The target was a YopX protein domain-containing protein from Mycobacteriaceae, and the chain modelled may be only one domain of it. The binder was an antibody Fv, one heavy and one light variable domain. Residues are numbered sequentially along each chain, not by an antibody scheme.

Target: MMADSHLSMFVSNAWRERLGWDTMTSEQQETLAAYGLAMFRQGSDAARSSVRCDDIDKVKYEGRLVILEDGSRWEVDSFDVSTVDMWNADDKIAIIDGVMYNLTDADHADVSEED

Starting design: VH: QVQLQESGPGLVQPSQSLSITCTVSGFSLSKFDIHWVRQSPGKGLEWLGVIYIGGSTDYNAAFISRLSISKDNSKSQVFFKMNSLQTNDTAIYFCVRHVSTAKPPLYWGQGTLVTVSA VL: DVLMTQTPLSLPVSLGDQASISCRSSQTLLFNKNNNKLEWYLQKPGQSPKLLIYKASNRDSGVPDRFSGSGSGTDFTLKISRVEAADLGVYYCFQYRQYPLTFGGGTKLEIK

The site was a patch of strands and loops with a short helix at its edge. F79 of the target sat near the middle, with S78 and S82 close by. Acidic residues were common around it: E75, D77, D80, D85, D97, D107 and D110. In the starting model, heavy H35, H98 and S100 and light Y96 and L101 gathered around F79. Heavy Y52 and I53 lay against S82, and heavy D33 hydrogen-bonded to it. Heavy D58 formed a salt bridge with the target's R64. On the light chain, F31 covered a strip from E75 to S112, N32 hydrogen-bonded to the backbone of G98 and V111, and K33, K37 and K55 paired with aspartates.

No structure or binding result here was measured: the complexes are computer models, and each verdict is a prediction drawn from how good the modelled interface looked.

## Mutant 1: heavy G54→K

The first mutation was in CDR-H2, at a glycine with no steady contact to the target. It replaced a residue without a side chain by a long, positively charged one.

The mutant came out ahead in the prediction and became the working design. K54 lay along the target's D85 and formed a salt bridge with it, while heavy Y52 lost its contact with S82. The likely reason is charge: a lysine now faced an aspartate where the binder had offered nothing.

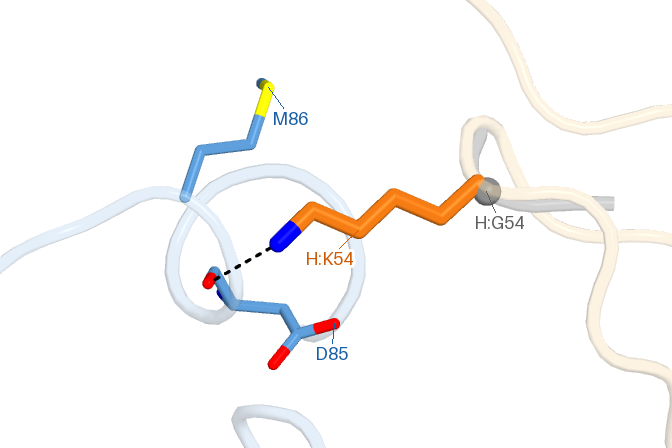
Close-up of heavy G54→K with target residues D85 and M86; the old side chain is gray, the new one orange and the target blue. These views use one predicted model apiece and draw its polar contacts as dashes; the text counts only contacts that most of the models share.

## Mutant 2: light N32→K

N32 sits in CDR-L1. In the working design its side chain hydrogen-bonded to the backbone of the target's G98 and V111. The mutation put a longer, charged lysine there.

This mutant was less likely to bind, by the model, and the working design stayed as it was. No dependable placement came back, so K32's contacts could not be read. Presumably the lysine, different in both size and charge, could not replace the compact amide that had met those two backbone positions.

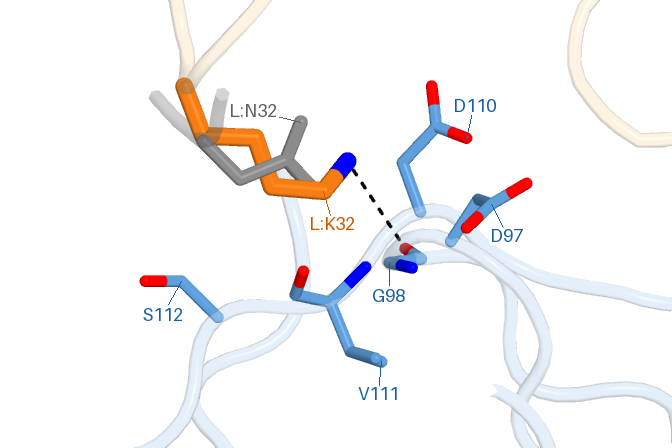
Close-up of light N32→K with target residues D97, G98, D110, V111 and S112.

## Mutant 3: heavy H35→F + light Y99→N

Two mutations were made together. Heavy H35, in CDR-H1, rested on the target's F79 and became phenylalanine. Light Y99, in CDR-L3, touched S78 and became asparagine.

The pair was predicted to impair binding, so the working design was kept. Neither new residue could be placed with confidence. With two changes at once and no trustworthy contacts, the model did not show which mutation did the harm, or why.

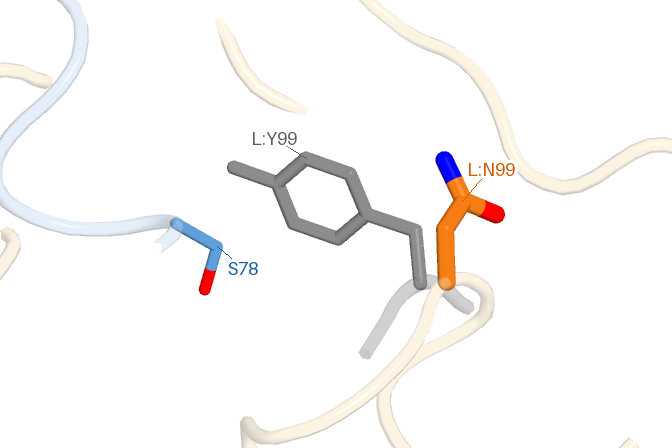
Close-up of light Y99→N, laid onto the earlier design's pose, with target residue S78.

## Mutant 4: heavy Y52→L + light F31→Y

Heavy Y52, in CDR-H2, lay against the target's V81 in the working design. Light F31, in CDR-L1, covered E75, D77, D110, V111 and S112, and its backbone hydrogen-bonded to S112. The first became leucine; the second gained a hydroxyl as tyrosine.

The prediction hardly moved, and the working design was not replaced. L52 kept only a glancing contact with S82. Y31 still covered D77, D110, V111 and S112, and hydrogen-bonded to backbone at E75, D77, D110 and S112. Elsewhere, heavy I53 reached M86 and heavy T101 reached H108, but light N32 lost its bond to G98 and light K55 its salt bridge with D110. These gains and losses may roughly have cancelled.

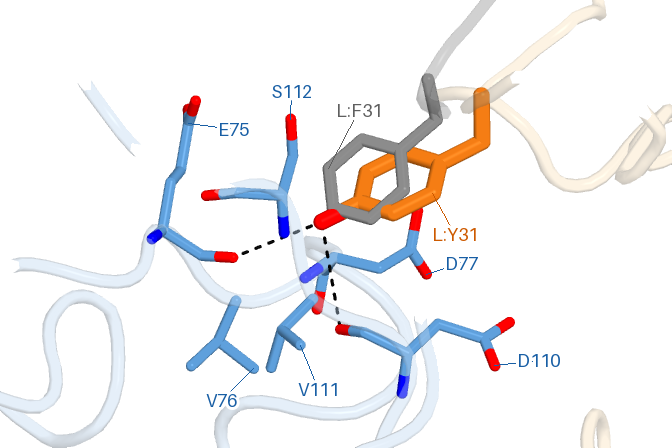
Close-up of light F31→Y with target residues E75, V76, D77, D110, V111 and S112.

## Mutant 5: heavy I53→E

I53, in CDR-H2, was a greasy side chain resting on the target's S82. The mutation made it glutamate, which is polar and negatively charged.

The modelled interaction got weaker, and the working design stood. The model did not settle on a clear pose for E53. A plausible reason is that a charged group was a poor substitute for a hydrophobic one in this contact.

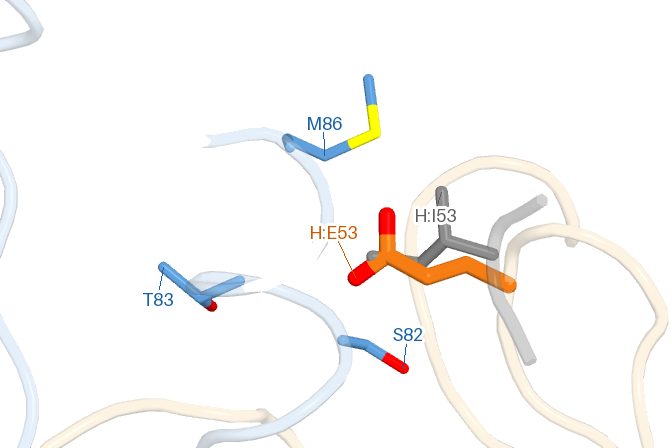
Close-up of heavy I53→E with target residues S82, T83 and M86.

## Mutant 6: light K37→R + light Y96→F

K37, in CDR-L1, lay on the target's D77 and formed salt bridges with D77 and D110. Y96, in CDR-L3, stacked its bulk against F79. Both mutations were conservative: arginine kept the positive charge, and phenylalanine kept the ring but lost the hydroxyl.

Even so, the double mutant was expected to bind more weakly, and the working design carried on unchanged. Neither replacement had a reliable position in the model. Since charge and aromaticity were both preserved, neither offers a ready explanation, and the result stayed unexplained.

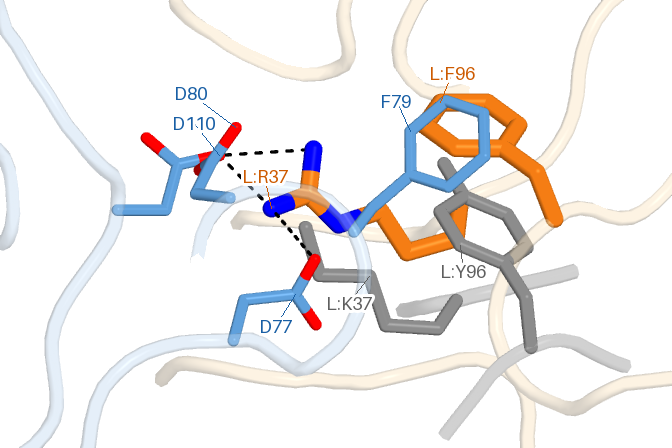
Close-up of light K37→R and light Y96→F with target residues D77, F79, D80 and D110.

## Mutant 7: heavy S56→R + light Y96→R

Heavy S56, in CDR-H2, had no steady contact with the target. Light Y96 again started out against F79. Both became arginine.

By the model, this mutant was more likely to bind, and it became the working design. R96 kept its contact with F79 and added a salt bridge to D77. R56 lay against E62, though close to the target's own positively charged R64. Light K55 lost its salt bridge with D110. The new pairing with D77 probably helped, but the two mutations arrived together and share the credit.

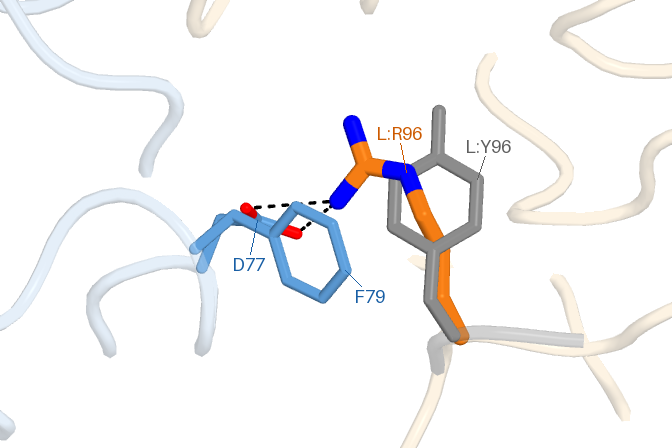
Close-up of light Y96→R with target residues D77 and F79.

## Mutant 8: heavy I53→L + light F31→N

Heavy I53 touched S82 with its side chain and hydrogen-bonded to it through its backbone. Light F31 spanned E75, V76, D77, D110, V111 and S112, with a backbone hydrogen bond to S112. Isoleucine became leucine, a close relative; phenylalanine became the small, polar asparagine.

The double mutant fell far behind in the prediction, and the working design was retained. Neither new residue was placed confidently. The loss of F31's broad hydrophobic surface is the likelier cause, since leucine is so similar to isoleucine, but the pair was never separated.

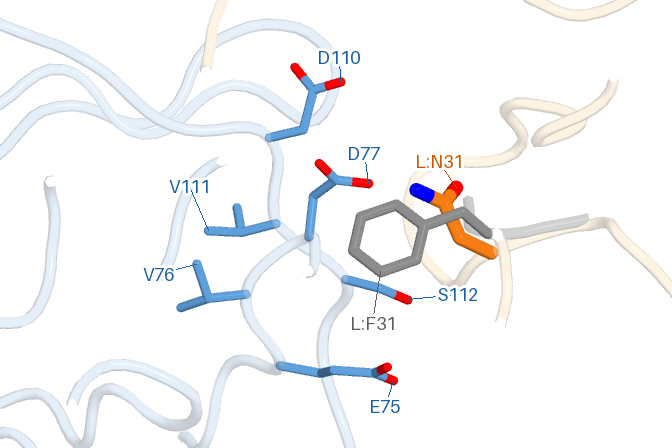
Close-up of light F31→N, laid onto the earlier design's pose, with target residues E75, V76, D77, D110, V111 and S112.

## Mutant 9: heavy H98→K + heavy T101→R + heavy A102→D + light L101→F

Four mutations were made, three in CDR-H3 and one in CDR-L3. Heavy H98 lay on F79 and hydrogen-bonded to its backbone. Heavy T101 touched D80 and H108, heavy A102 only grazed D110, and light L101 rested on F79.

The set was predicted to improve binding, and all four mutations were carried forward. K98 kept both links to F79 and added a salt bridge with D80. R101 formed a salt bridge with D107, D102 hydrogen-bonded to H108, and F101 covered S78 as well as F79. The two new positive charges opposite aspartates are a reasonable explanation, though no single mutation can claim the gain.

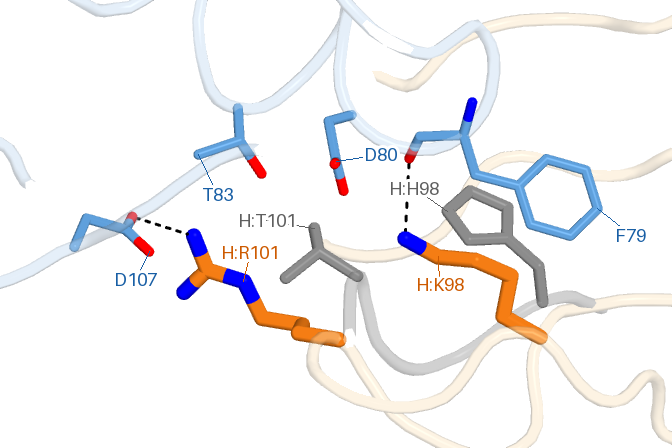
Close-up of heavy T101→R and heavy H98→K, with the old binder laid onto the new pose, and target residues F79, D80, T83 and D107.

## Mutant 10: light R96→Y

This mutation returned CDR-L3 position 96 to the tyrosine of the starting design, with everything else in the working design in place. R96 had been paired with D77 and resting on F79.

The mutant came out behind, so R96 stayed in the working design. Y96 still lay on F79 and made a backbone hydrogen bond to S78, and light K55 regained its salt bridge with D110. What disappeared was the charge pairing with D77, the probable cause. As a single change, it showed that the model favored arginine over tyrosine here.

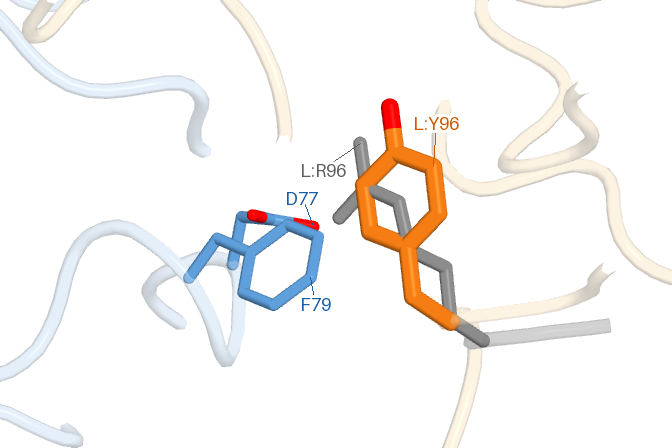
Close-up of light R96→Y with target residues D77 and F79.

## Mutant 11: heavy Y52→Q + light R96→Y

The same light-chain mutation was combined with one in CDR-H2. Heavy Y52 rested on V81 and became glutamine; light R96, bridged to D77 and lying on F79, became tyrosine.

A large drop in predicted binding followed, and the working design did not change. Q52 touched S82 instead of V81, and Y96 kept F79 but not D77. Heavy K54 gained a contact with M86, while light Y99 lost S78. R96→Y had already cost something alone; the polar glutamine, a poor match for the hydrophobic V81, may have added to the damage.

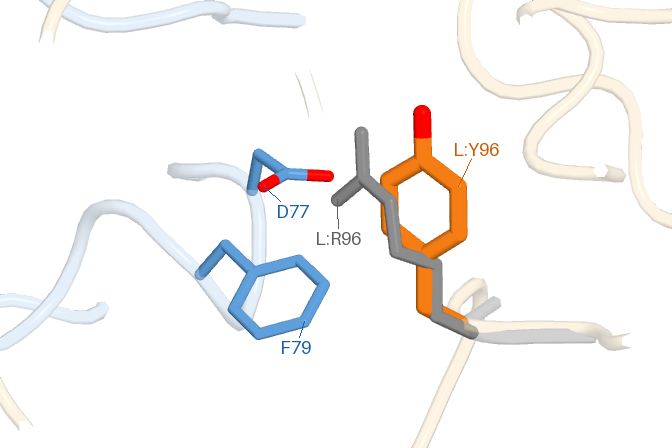
Close-up of light R96→Y, with the old binder laid onto the new pose, and target residues D77 and F79.

## Mutant 12: heavy P105→G + light K33→P

Heavy P105, in CDR-H3, had no steady contact with the target. Nor did light K33, in CDR-L1, by this stage, although it had paired with D97 in the starting model. They became glycine and proline.

The modelled interaction got stronger, and both mutations entered the working design. Neither new residue touched the target steadily. The one gain seen was elsewhere, a salt bridge between heavy R56 and E62. Glycine and proline can both alter how a loop behaves, but the contacts did not show that this was the reason.

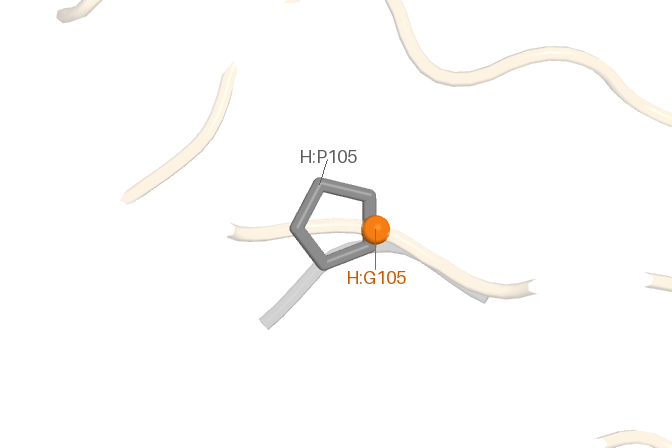
Close-up of heavy P105→G, with no target residue close enough to be drawn.

## Mutant 13: light K37→S

K37 still lay on D77 and formed salt bridges with D77 and D110. The mutation cut this long, charged side chain down to a small, neutral serine.

The mutant was predicted to bind more tightly and became the working design. S37 itself only brushed D77. Around it, though, light N34 hydrogen-bonded to the backbone of D97, light N35 hydrogen-bonded to D77, and light K55 regained its salt bridge with D110. The smaller side chain may have left room for these neighbors to take over.

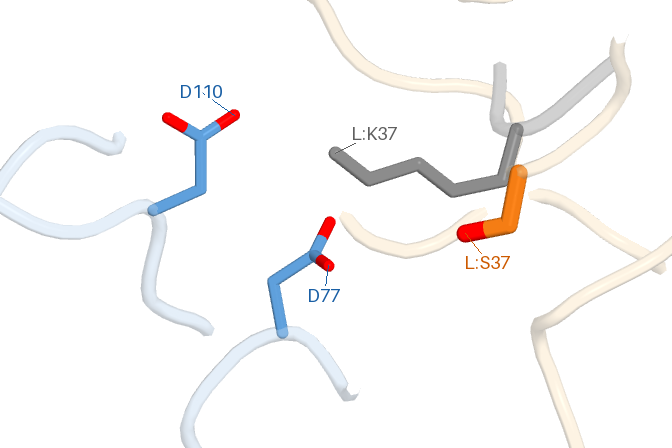
Close-up of light K37→S with target residues D77 and D110.

## Mutant 14: heavy R56→A + light N32→F

Heavy R56 lay against E62 and was cut back to alanine. Light N32, still hydrogen-bonded to the backbone of G98 and V111, became phenylalanine.

This mutant was far less likely to bind, by the model, and the working design held. A56 reached nothing, while F32 lay over D97 and G98 without N32's hydrogen bonds. Heavy D102 gained hydrogen bonds to H108, but heavy K54 lost its bond to the backbone of D85, N34 its bond to D97 and N35 its bond to D77. Losing polar contacts probably mattered, though the two mutations cannot be told apart.

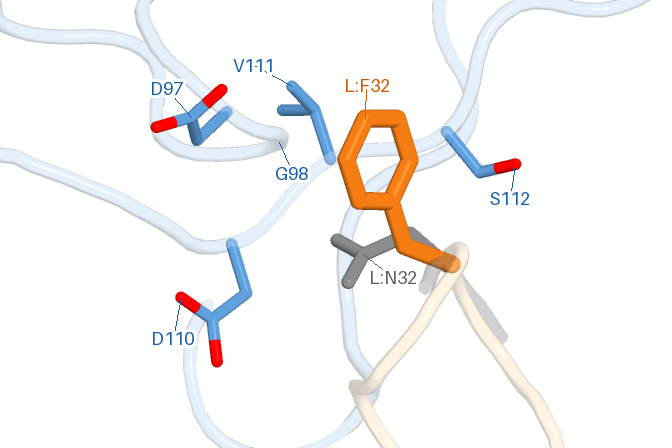
Close-up of light N32→F with target residues D97, G98, D110, V111 and S112.

## Mutant 15: light Y99→L

Y99, in CDR-L3, had only a faint contact with S78. The mutation replaced its aromatic ring with a smaller hydrophobic side chain.

Predicted binding was essentially level, and Y99 was kept. L99 had no steady contact with the target. There had been little to lose, which probably explains the flat result.

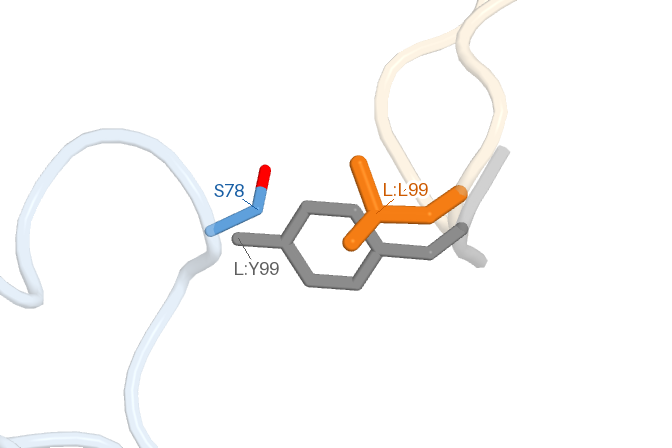
Close-up of light Y99→L with target residue S78.

## Mutant 16: light R96→L + light R97→H

Both positions are in CDR-L3. R96 formed a salt bridge with D77, made a backbone hydrogen bond to S78 and lay on F79. Its neighbor R97 formed a salt bridge with E75. They became leucine and histidine.

The prediction dropped sharply, and the working design was left alone. L96 kept only F79, H97 touched nothing steadily, and the whole pose shifted. Heavy K54 lost its bond to the backbone of D85, heavy R56 lost E62 and light N34 lost D97. Removing two arginines that faced acidic residues is the likely cause, in unknown shares.

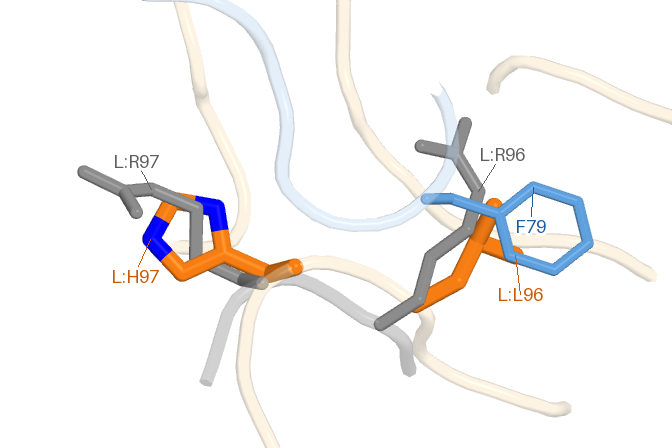
Close-up of light R96→L and light R97→H, with the old binder laid onto the new pose, and target residue F79.

## Mutant 17: heavy K98→N + light N34→F

Heavy K98 lay on F79, hydrogen-bonded to its backbone and formed a salt bridge with D80. Light N34 hydrogen-bonded to the backbone of D97. The first became asparagine, the second phenylalanine.

Binding was predicted to be much weaker, so neither mutation was kept. N98 retained only its contact with F79. F34 covered D97 and G98, and light N32 touched S112, but light N35 lost its bonds to D77 and D110, and light F94 lost F79. The missing positive charge opposite D80 probably contributed, alongside whatever F34 disturbed.

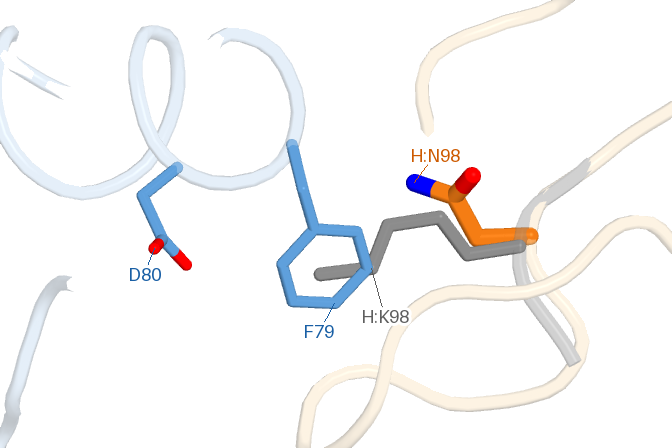
Close-up of heavy K98→N with target residues F79 and D80.

## The design that came out best

The best design overall was mutant 13, which carried every mutation kept along the way. By the model, it was far more likely to bind than the starting design, with a confidently predicted interface.

Final design: VH: QVQLQESGPGLVQPSQSLSITCTVSGFSLSKFDIHWVRQSPGKGLEWLGVIYIKGRTDYNAAFISRLSISKDNSKSQVFFKMNSLQTNDTAIYFCVRKVSRDKPGLYWGQGTLVTVSA VL: DVLMTQTPLSLPVSLGDQASISCRSSQTLLFNPNNNSLEWYLQKPGQSPKLLIYKASNRDSGVPDRFSGSGSGTDFTLKISRVEAADLGVYYCFQRRQYPFTFGGGTKLEIK

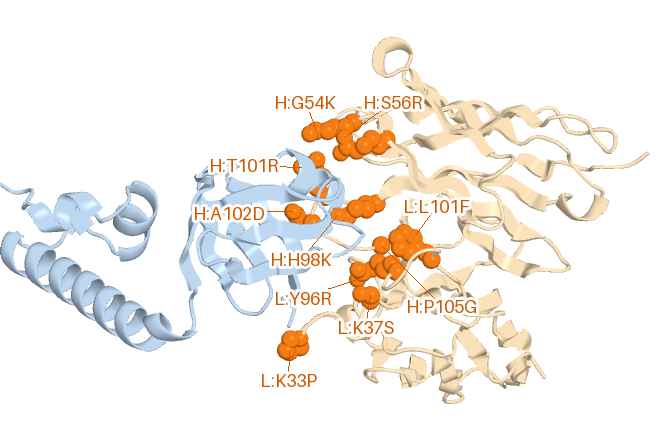
The whole final complex, target pale blue and binder pale orange, with the side chains that differ from the start shown as orange spheres.

## What this target wants from a binder

The predictions favor a binder that surrounds F79 and places positive charges opposite the acidic residues around it. The clearest evidence came from single mutations. Lysine at heavy 54, facing D85, improved on glycine, and arginine at light 96, facing D77 while lying on F79, did better than tyrosine. Heavy K98 opposite D80, heavy R101 opposite D107 and light R97 opposite E75 fit the same pattern, but were only tested in company.

Positive charge was not enough by itself. Light 37 did better as a small serine than as a lysine, apparently because N34, N35 and K55 covered the area. Light 32 favored its asparagine, which reached the backbone of G98 and V111; lysine was worse there, and phenylalanine failed in a pair.

Heavy 53 needs a hydrophobic side chain, and glutamate there should be avoided. Light 31 seems to want an aromatic ring: tyrosine was tolerated, while asparagine was part of a mutant that fell far behind. Heavy 52 probably suits a hydrophobic residue better than glutamine. Light 99 looks more forgiving, since leucine changed little. The benefit from heavy G105 and light P33 remains unexplained, so it is better treated as an observation than a rule.